Engineer: The nanobody covers a helical face and the neighboring loops of an anti-sigma factor antagonist from Microbacteriaceae.
The target sequence is: MTITTETIEPDITILNVGDRLTASSAQELRAAVRRAVDAGSPRIVVELSEVRVMDSSGLGALVSALKIARQAGGDLRIASPSRQVAMALTLSNLDRLLVGFDCAAAAYRE
The starting binder, numbered sequentially rather than by an antibody scheme, is: QVQLQESGGGLVQAGGSLRLSCTYSGQTSSILSVGWFRQAPGKERETVATIQLRSGDTQYADAVKGRFTISRDNAKDTVYLEMNSLKPEDTAVYYCASLSLGRGGLLEFNWGQGTQVTVSS

Folding the sequences together gives this model.
Amino acid sequence: MTITTETIEPDITILNVGDRLTASSAQELRAAVRRAVDAGSPRIVVELSEVRVMDSSGLGALVSALKIARQAGGDLRIASPSRQVAMALTLSNLDRLLVGFDCAAAAYRE
Amino acid sequence: QVQLQESGGGLVQAGGSLRLSCTYSGQTSSILSVGWFRQAPGKERETVATIQLRSGDTQYADAVKGRFTISRDNAKDTVYLEMNSLKPEDTAVYYCASLSLGRGGLLEFNWGQGTQVTVSS
Repeated sequence: MTITTETIEPDITILNVGDRLTASSAQELRAAVRRAVDAGSPRIVVELSEVRVMDSSGLGALVSALKIARQAGGDLRIASPSRQVAMALTLSNLDRLLVGFDCAAAAYRE
Repeated sequence: QVQLQESGGGLVQAGGSLRLSCTYSGQTSSILSVGWFRQAPGKERETVATIQLRSGDTQYADAVKGRFTISRDNAKDTVYLEMNSLKPEDTAVYYCASLSLGRGGLLEFNWGQGTQVTVSS
């Protein structure tokens, strides 16, 4: 599954993750964030609405991608997490670090 | 497979204290963290406190900071919630939940059955 990319402002990039955020997609996520940062779009939204499966590598990839974005002066936010994904963030103490929004359009507009 | 069982709920006067216990069994080495959640009548379930079993790191909801303490006893496979200075608004069913590594490293959640805490004025 390929992560798809959409730019909605000069410096805001939406990354659409498929149904799996696991070891198999973790490296692709980090690479997509690196490319967006290198292209001048360091404010990242990771769209999670299609994610049905997540493992510890996928969770770690969100954290490392956040670090990449912040080192470039931007940020990484998440959109549309399922109840299961939101619970994983809470139980791992990551819900305050990885700020969640109901939809990608809301992530940087308030 | 992980199973969780809560105990320690009950009726207590405002200002009183209770200690809740969450005992886990089964594949307990796979558990990464345990949390306490609560649901008051007519409200959505909310986070109370979490603990990471390996590091011991804790996190608390703002409404309970300074009054509640989450802790773990490695020898008893038990997580506790010590609740002090209880208020009527703490009245809820309290649930424990675990985050575990399942088959293939996938994340799995388990819930207990819940225990009622009632704080009278």
What holds them together?

Analyst: Every structure and outcome here is a computed prediction, untested by experiment. Target Met87, Thr90 and Leu91 form a largely nonpolar patch, covered by binder Phe37, Thr47, Thr50, Leu99, Phe109 and Trp111. Binder Ser33 and Gln52 hydrogen-bond to the backbone of target Leu91, while binder Leu107 pairs backbone to backbone with target Met54. Each trial mutates the best binder so far, the parent, and is compared with it.

Engineer: What does Leu106Arg in CDR3 do?

Analyst: It is level with the parent by the score and is not kept. Leucine only grazes target Val53, Met54 and Asp55, and arginine only grazes Asp55, forming no salt bridge despite their opposite charges.

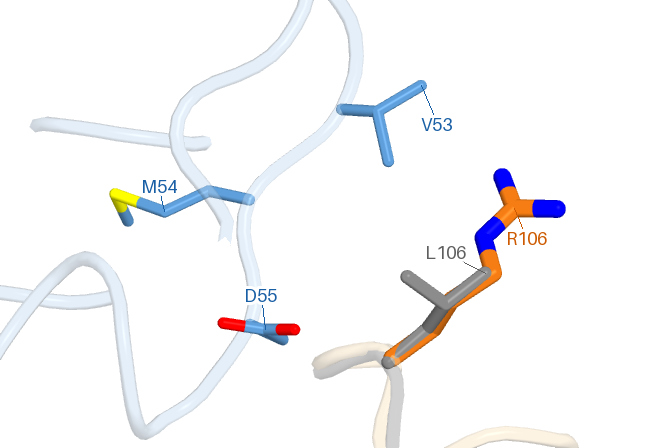
Leu106Arg, with the old side chain gray, the new one orange, and target Val53, Met54 and Asp55 blue. Only one of the repeated predictions is pictured each time, with dashes for its possible hydrogen bonds; the text follows the consensus of the predictions, so the two can differ.

Engineer: How about Thr50Leu, Ala97Leu and Leu106His together?

Analyst: They underperform badly in silico, and the binder cannot be placed reliably. In the parent, CDR2's Thr50 rests against target Thr90 and Leu91 and hydrogen-bonds to Asn93, a bond leucine's side chain cannot make. The other positions have only marginal contact, but the blame cannot be apportioned.

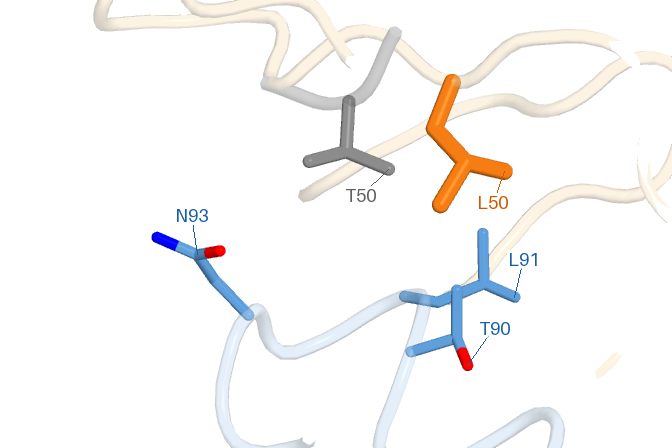
Thr50Leu beside target Thr90, Leu91 and Asn93.

Engineer: And Thr50Arg alone?

Analyst: It is predicted to destabilize the complex. No dependable binding geometry emerges, but a long, charged side chain plausibly fits poorly where compact threonine meets target Thr90 and Leu91.

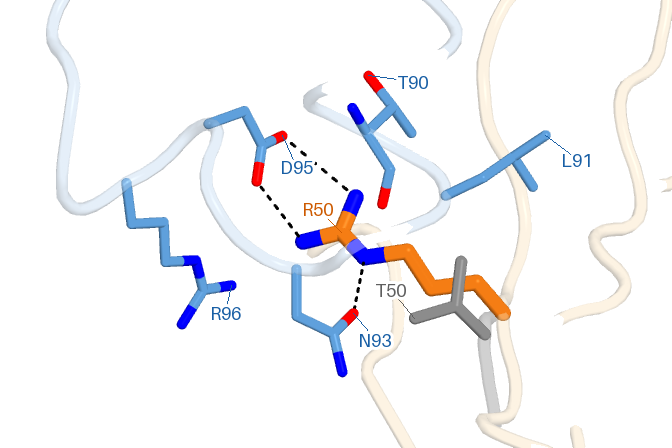
Thr50Arg with target Thr90, Leu91, Asn93, Asp95 and Arg96.

Engineer: What about Ser98Leu, Leu99Gly and Leu107Phe in CDR3?

Analyst: That variant is far inferior by the score, and its contacts are uncertain. Glycine removes the side chain that meets target Leu91, phenylalanine must fit where leucine lies against target Met54, Asp55 and Leu59, and binder position 98 gains bulk. Any of these could contribute.

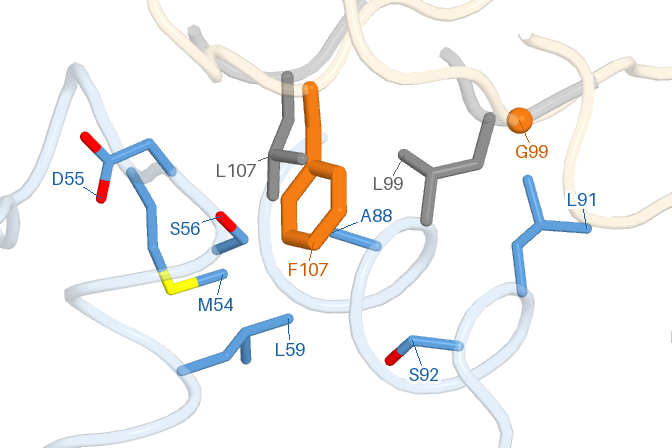
Leu107Phe and Leu99Gly near target Met54, Asp55, Leu59 and Leu91.

Engineer: What happens with Phe109Ile, also in CDR3?

Analyst: It greatly outperforms the parent in silico and is carried forward. Isoleucine touches the same target residues as phenylalanine, Gln84, Met87, Ala88 and Leu91, and binder Leu99 now reaches Ala88 too. The smaller side chain may let the loop settle more snugly against the helix.

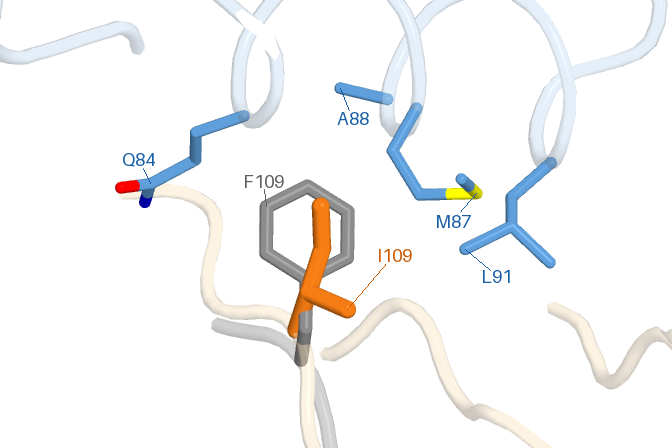
Phe109Ile against target Gln84, Met87, Ala88 and Leu91.

Engineer: And Val34Lys in CDR1?

Analyst: By the score, it is inferior. Both residues merely brush target Leu91, so the contacts do not explain it. Lysine might disturb the nanobody's own packing.

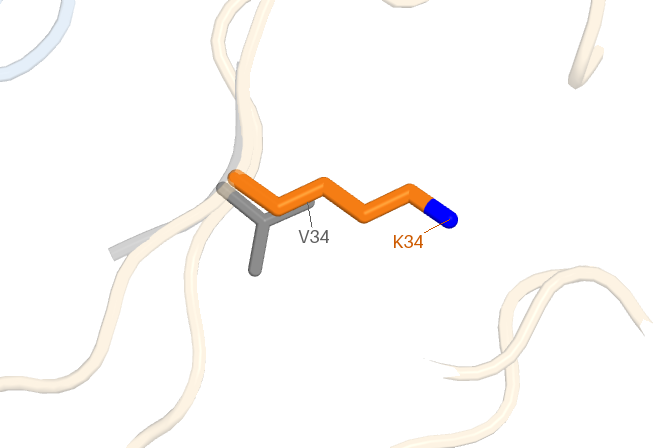
Val34Lys, with no target residue close enough to draw.

Engineer: How do Val34Ile, Gly105Arg and Leu107Ala fare?

Analyst: They underperform in silico. Binder positions 34 and 105 stay peripheral. Ala107 keeps the backbone bond to target Met54 and adds one to Gln84, but loses leucine's packing against Met54 and Asp55. Binder Ile109 also loses target Ala88. New contacts from binder Leu101 and Gly102 around target Ser56 apparently do not compensate.

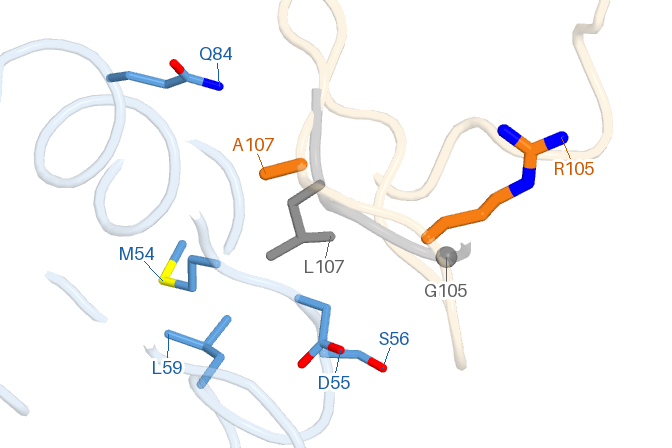
Leu107Ala and Gly105Arg with target Met54, Asp55, Ser56 and Gln84.

Engineer: What about Asp57Ala in CDR2?

Analyst: Predicted stability is essentially unchanged, so the parent stays. Either residue only skims target Asn93, suggesting that the charge matters little here.

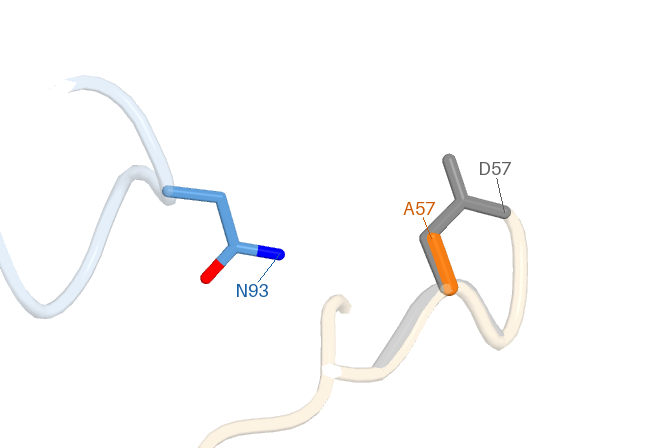
Asp57Ala beside target Asn93.

Engineer: And Gly35Ile, Gly105Asp and Leu107Asn?

Analyst: They are predicted to destabilize the complex severely, leaving no trustworthy arrangement. Isoleucine adds bulk near target Leu91, aspartate brings a like charge near target Asp55, and asparagine replaces a nonpolar contact with target Met54. Each is a plausible cost, but none is isolated.

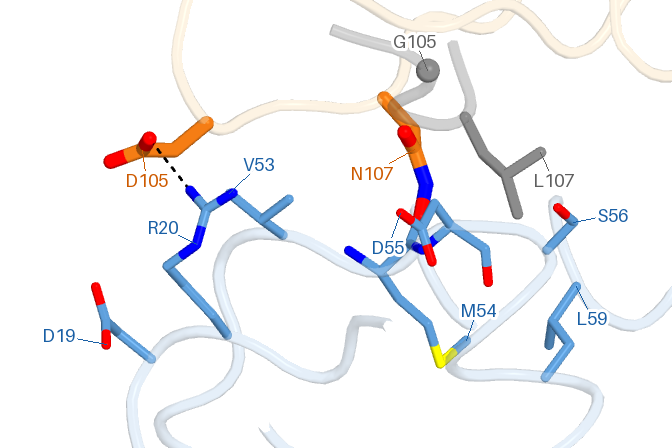
Leu107Asn and Gly105Asp near target Val53, Met54, Asp55 and Ser56.

Engineer: What comes of Thr50His, Gln52Asn and Ile109Trp?

Analyst: The result is far inferior by the score. Binder His50 still meets target Thr90 and Leu91, trading the Asn93 bond for one to Thr90's backbone. Binder Asn52 loses glutamine's hold on target Leu91, Ser92 and Asn93. Binder Trp109 hydrogen-bonds to target Gln84 but leaves Met87 and Leu91, and binder Tyr60 loses its backbone bond to target Arg96. The losses seem to outweigh the new bonds.

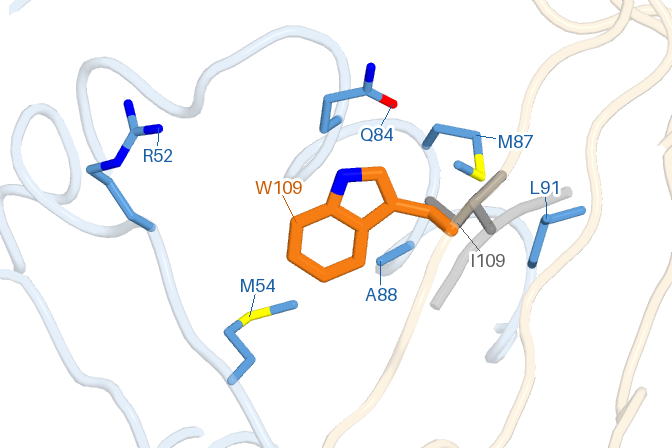
Ile109Trp with target Gln84, Met87, Ala88 and Leu91.

Engineer: How about Leu99Gly, Leu107Phe and Ile109Phe?

Analyst: In silico, they underperform by a wide margin, with no reliable placement. This set reverses the favorable Phe109Ile, removes a side chain contacting target Ala88 and Leu91, and enlarges the one beside target Met54, so several penalties may combine.

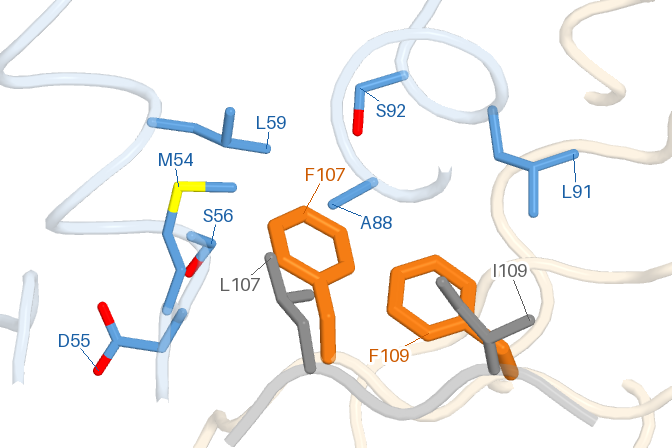
Leu107Phe and Ile109Phe near target Met54, Asp55, Ala88 and Leu91.

Engineer: What does Ser33Ile in CDR1 do?

Analyst: By itself, it is predicted to destabilize the complex greatly. The new geometry is unresolved, but serine hydrogen-bonds to the backbone of target Leu91. Isoleucine has no hydroxyl and is larger, so it probably breaks that bond and may crowd the site.

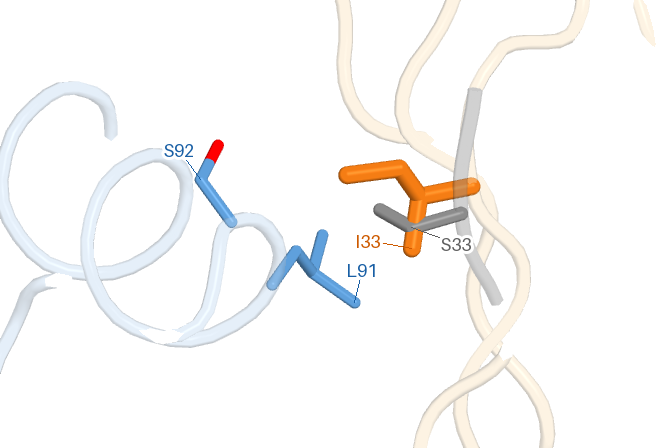
Ser33Ile beside target Leu91 and Ser92.

Engineer: And Ser33Leu, Thr50Ser and Leu107Ile?

Analyst: This combination is much inferior by the score and cannot be positioned with confidence. Losing serine's bond to target Leu91 is again a suspect, although trimming binder Thr50 or shifting the branch of Leu107 could also spoil packing.

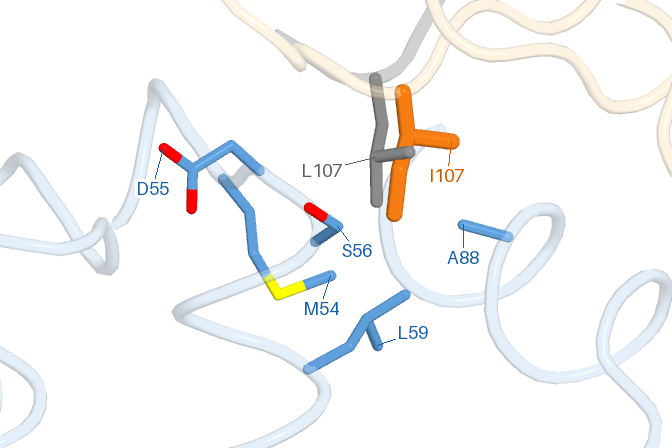
Leu107Ile with target Met54, Asp55, Ser56, Leu59 and Ala88.

Engineer: What about Ile31Val, Asp57Ala and Ile109His?

Analyst: Together they are predicted to stabilize the complex, and all three enter the parent. Binder position 31 in CDR1 has no persistent target contact either way, and position 57 still skims target Asn93. Binder His109 retains target Gln84 and Met87 but gives up Ala88 and Leu91. Its polar ring may suit that mixed surface, but the contacts do not explain the gain, and no single mutation can be credited.

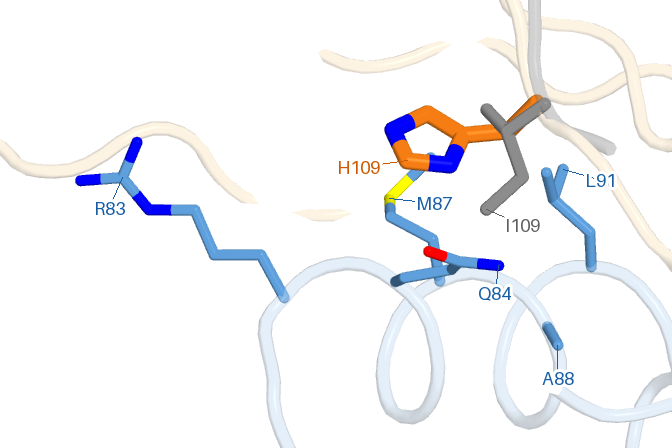
Ile109His with target Arg83, Gln84, Met87, Ala88 and Leu91.

Engineer: How do Thr50Leu, Leu106His and His109Val compare?

Analyst: They underperform the parent in silico. Binder His106 gains a hydrogen bond to target Arg20, and Val109 recovers target Ala88 and Leu91. However, binder Leu50 loses the bond to target Asn93 and the contact with Thr90. Nearby, binder Thr47, Gln52 and Gln59 lose target Thr90, Ser92 and Asp95, respectively. Loosening around CDR2 may outweigh the CDR3 gains.

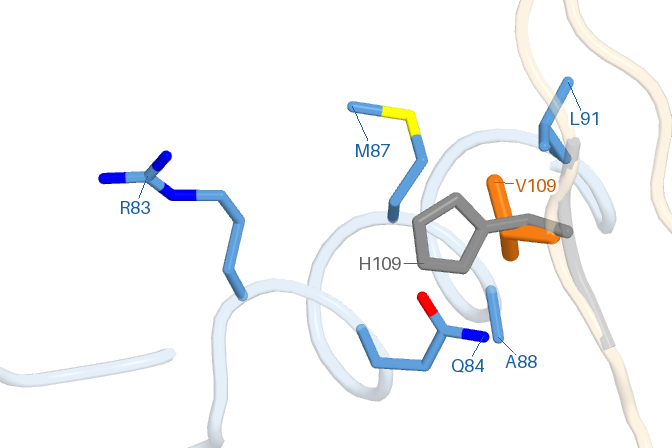
His109Val against target Gln84, Met87, Ala88 and Leu91.

Engineer: And His109Asn alone?

Analyst: It is inferior by the score. Asparagine hydrogen-bonds to the backbone of target Gln84, and binder Leu107 gains target Leu59, but histidine's packing against target Gln84 and Met87 disappears. Covering that surface appears to be worth more than the added bond.

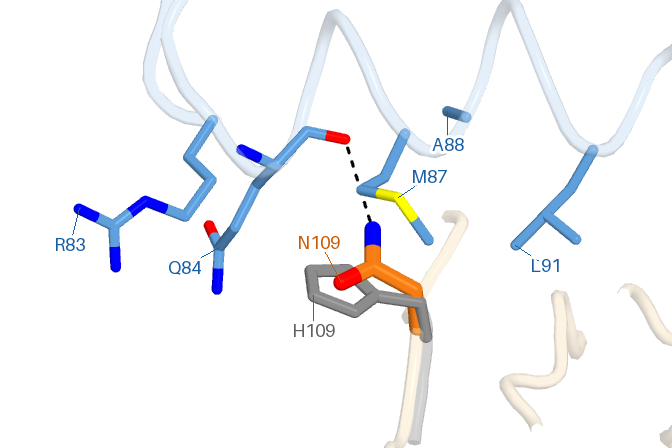
His109Asn near target Arg83, Gln84 and Met87.

Engineer: What happens with Gln52Asn in CDR2?

Analyst: The mutation is predicted to destabilize the complex. Glutamine bonds to the backbone of target Leu91 and leans on Ser92, whereas asparagine makes no lasting contact. The amide is the same, but one methylene shorter it apparently cannot reach.

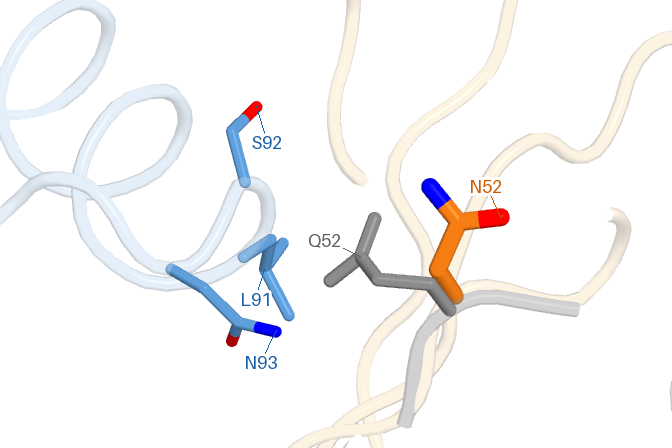
Gln52Asn beside target Leu91, Ser92 and Asn93.

Engineer: How about Thr58Leu, Leu99Val and Leu107His?

Analyst: They underperform heavily in silico, with no credible binding geometry. Binder Thr58 hardly meets target Asn93, while the parent's Leu99 covers target Ala88 and Leu91, and its Leu107 covers target Met54 and Asp55. Shortening one leucine and making the other polar may undermine CDR3, though the effects are not separated.

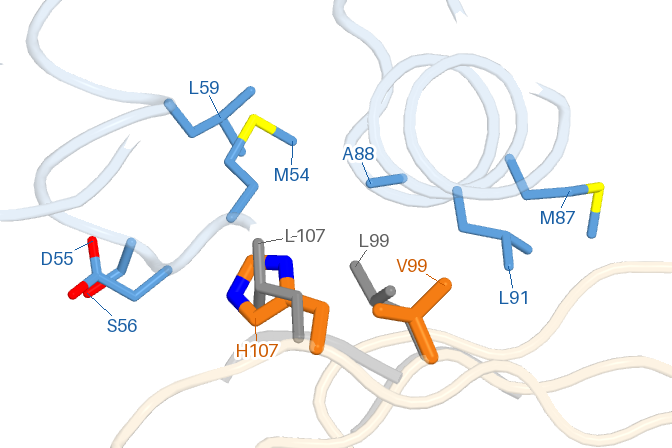
Leu107His and Leu99Val laid onto the parent's pose, with target Met54, Asp55, Ala88 and Leu91.

Engineer: Which design is best overall?

Analyst: The one carrying Ile31Val, Asp57Ala and Phe109His, reached by way of Phe109Ile. It is far superior to the start by the score, and its interface is confidently modelled.
Its sequence is: QVQLQESGGGLVQAGGSLRLSCTYSGQTSSVLSVGWFRQAPGKERETVATIQLRSGATQYADAVKGRFTISRDNAKDTVYLEMNSLKPEDTAVYYCASLSLGRGGLLEHNWGQGTQVTVSS

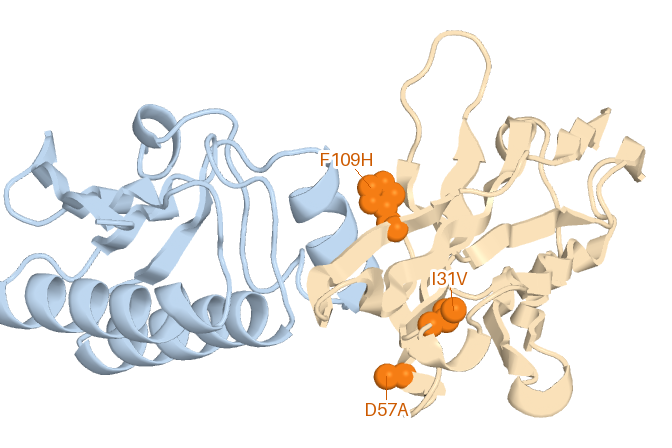
The whole final complex, with the target pale blue, the binder pale orange, and side chains that differ from the start as orange spheres.

Engineer: So what does this target want from a binder?

Analyst: The predictions favor nonpolar cover over target Met87, Ala88, Thr90 and Leu91, supplied by binder Phe37, Leu99 and Trp111, with polar groups of suitable size around it. Single mutations support small Ser33 and longer Gln52 at the backbone of target Leu91, and compact Thr50 beside target Asn93. At the edge, binder Gln59, Tyr60 and Asp62 engage target Asp95 and Arg96, though no trial mutates them.

In CDR3, the predictions favor a medium-sized residue at 109, histidine or isoleucine, lying against target Gln84 and Met87. They also favor keeping binder Leu99 and Leu107, though that evidence comes only from combined mutations. They disfavor bulk at binder positions 33 and 50, lysine at 34, shortening at 52, and giving up packing for an extra hydrogen bond.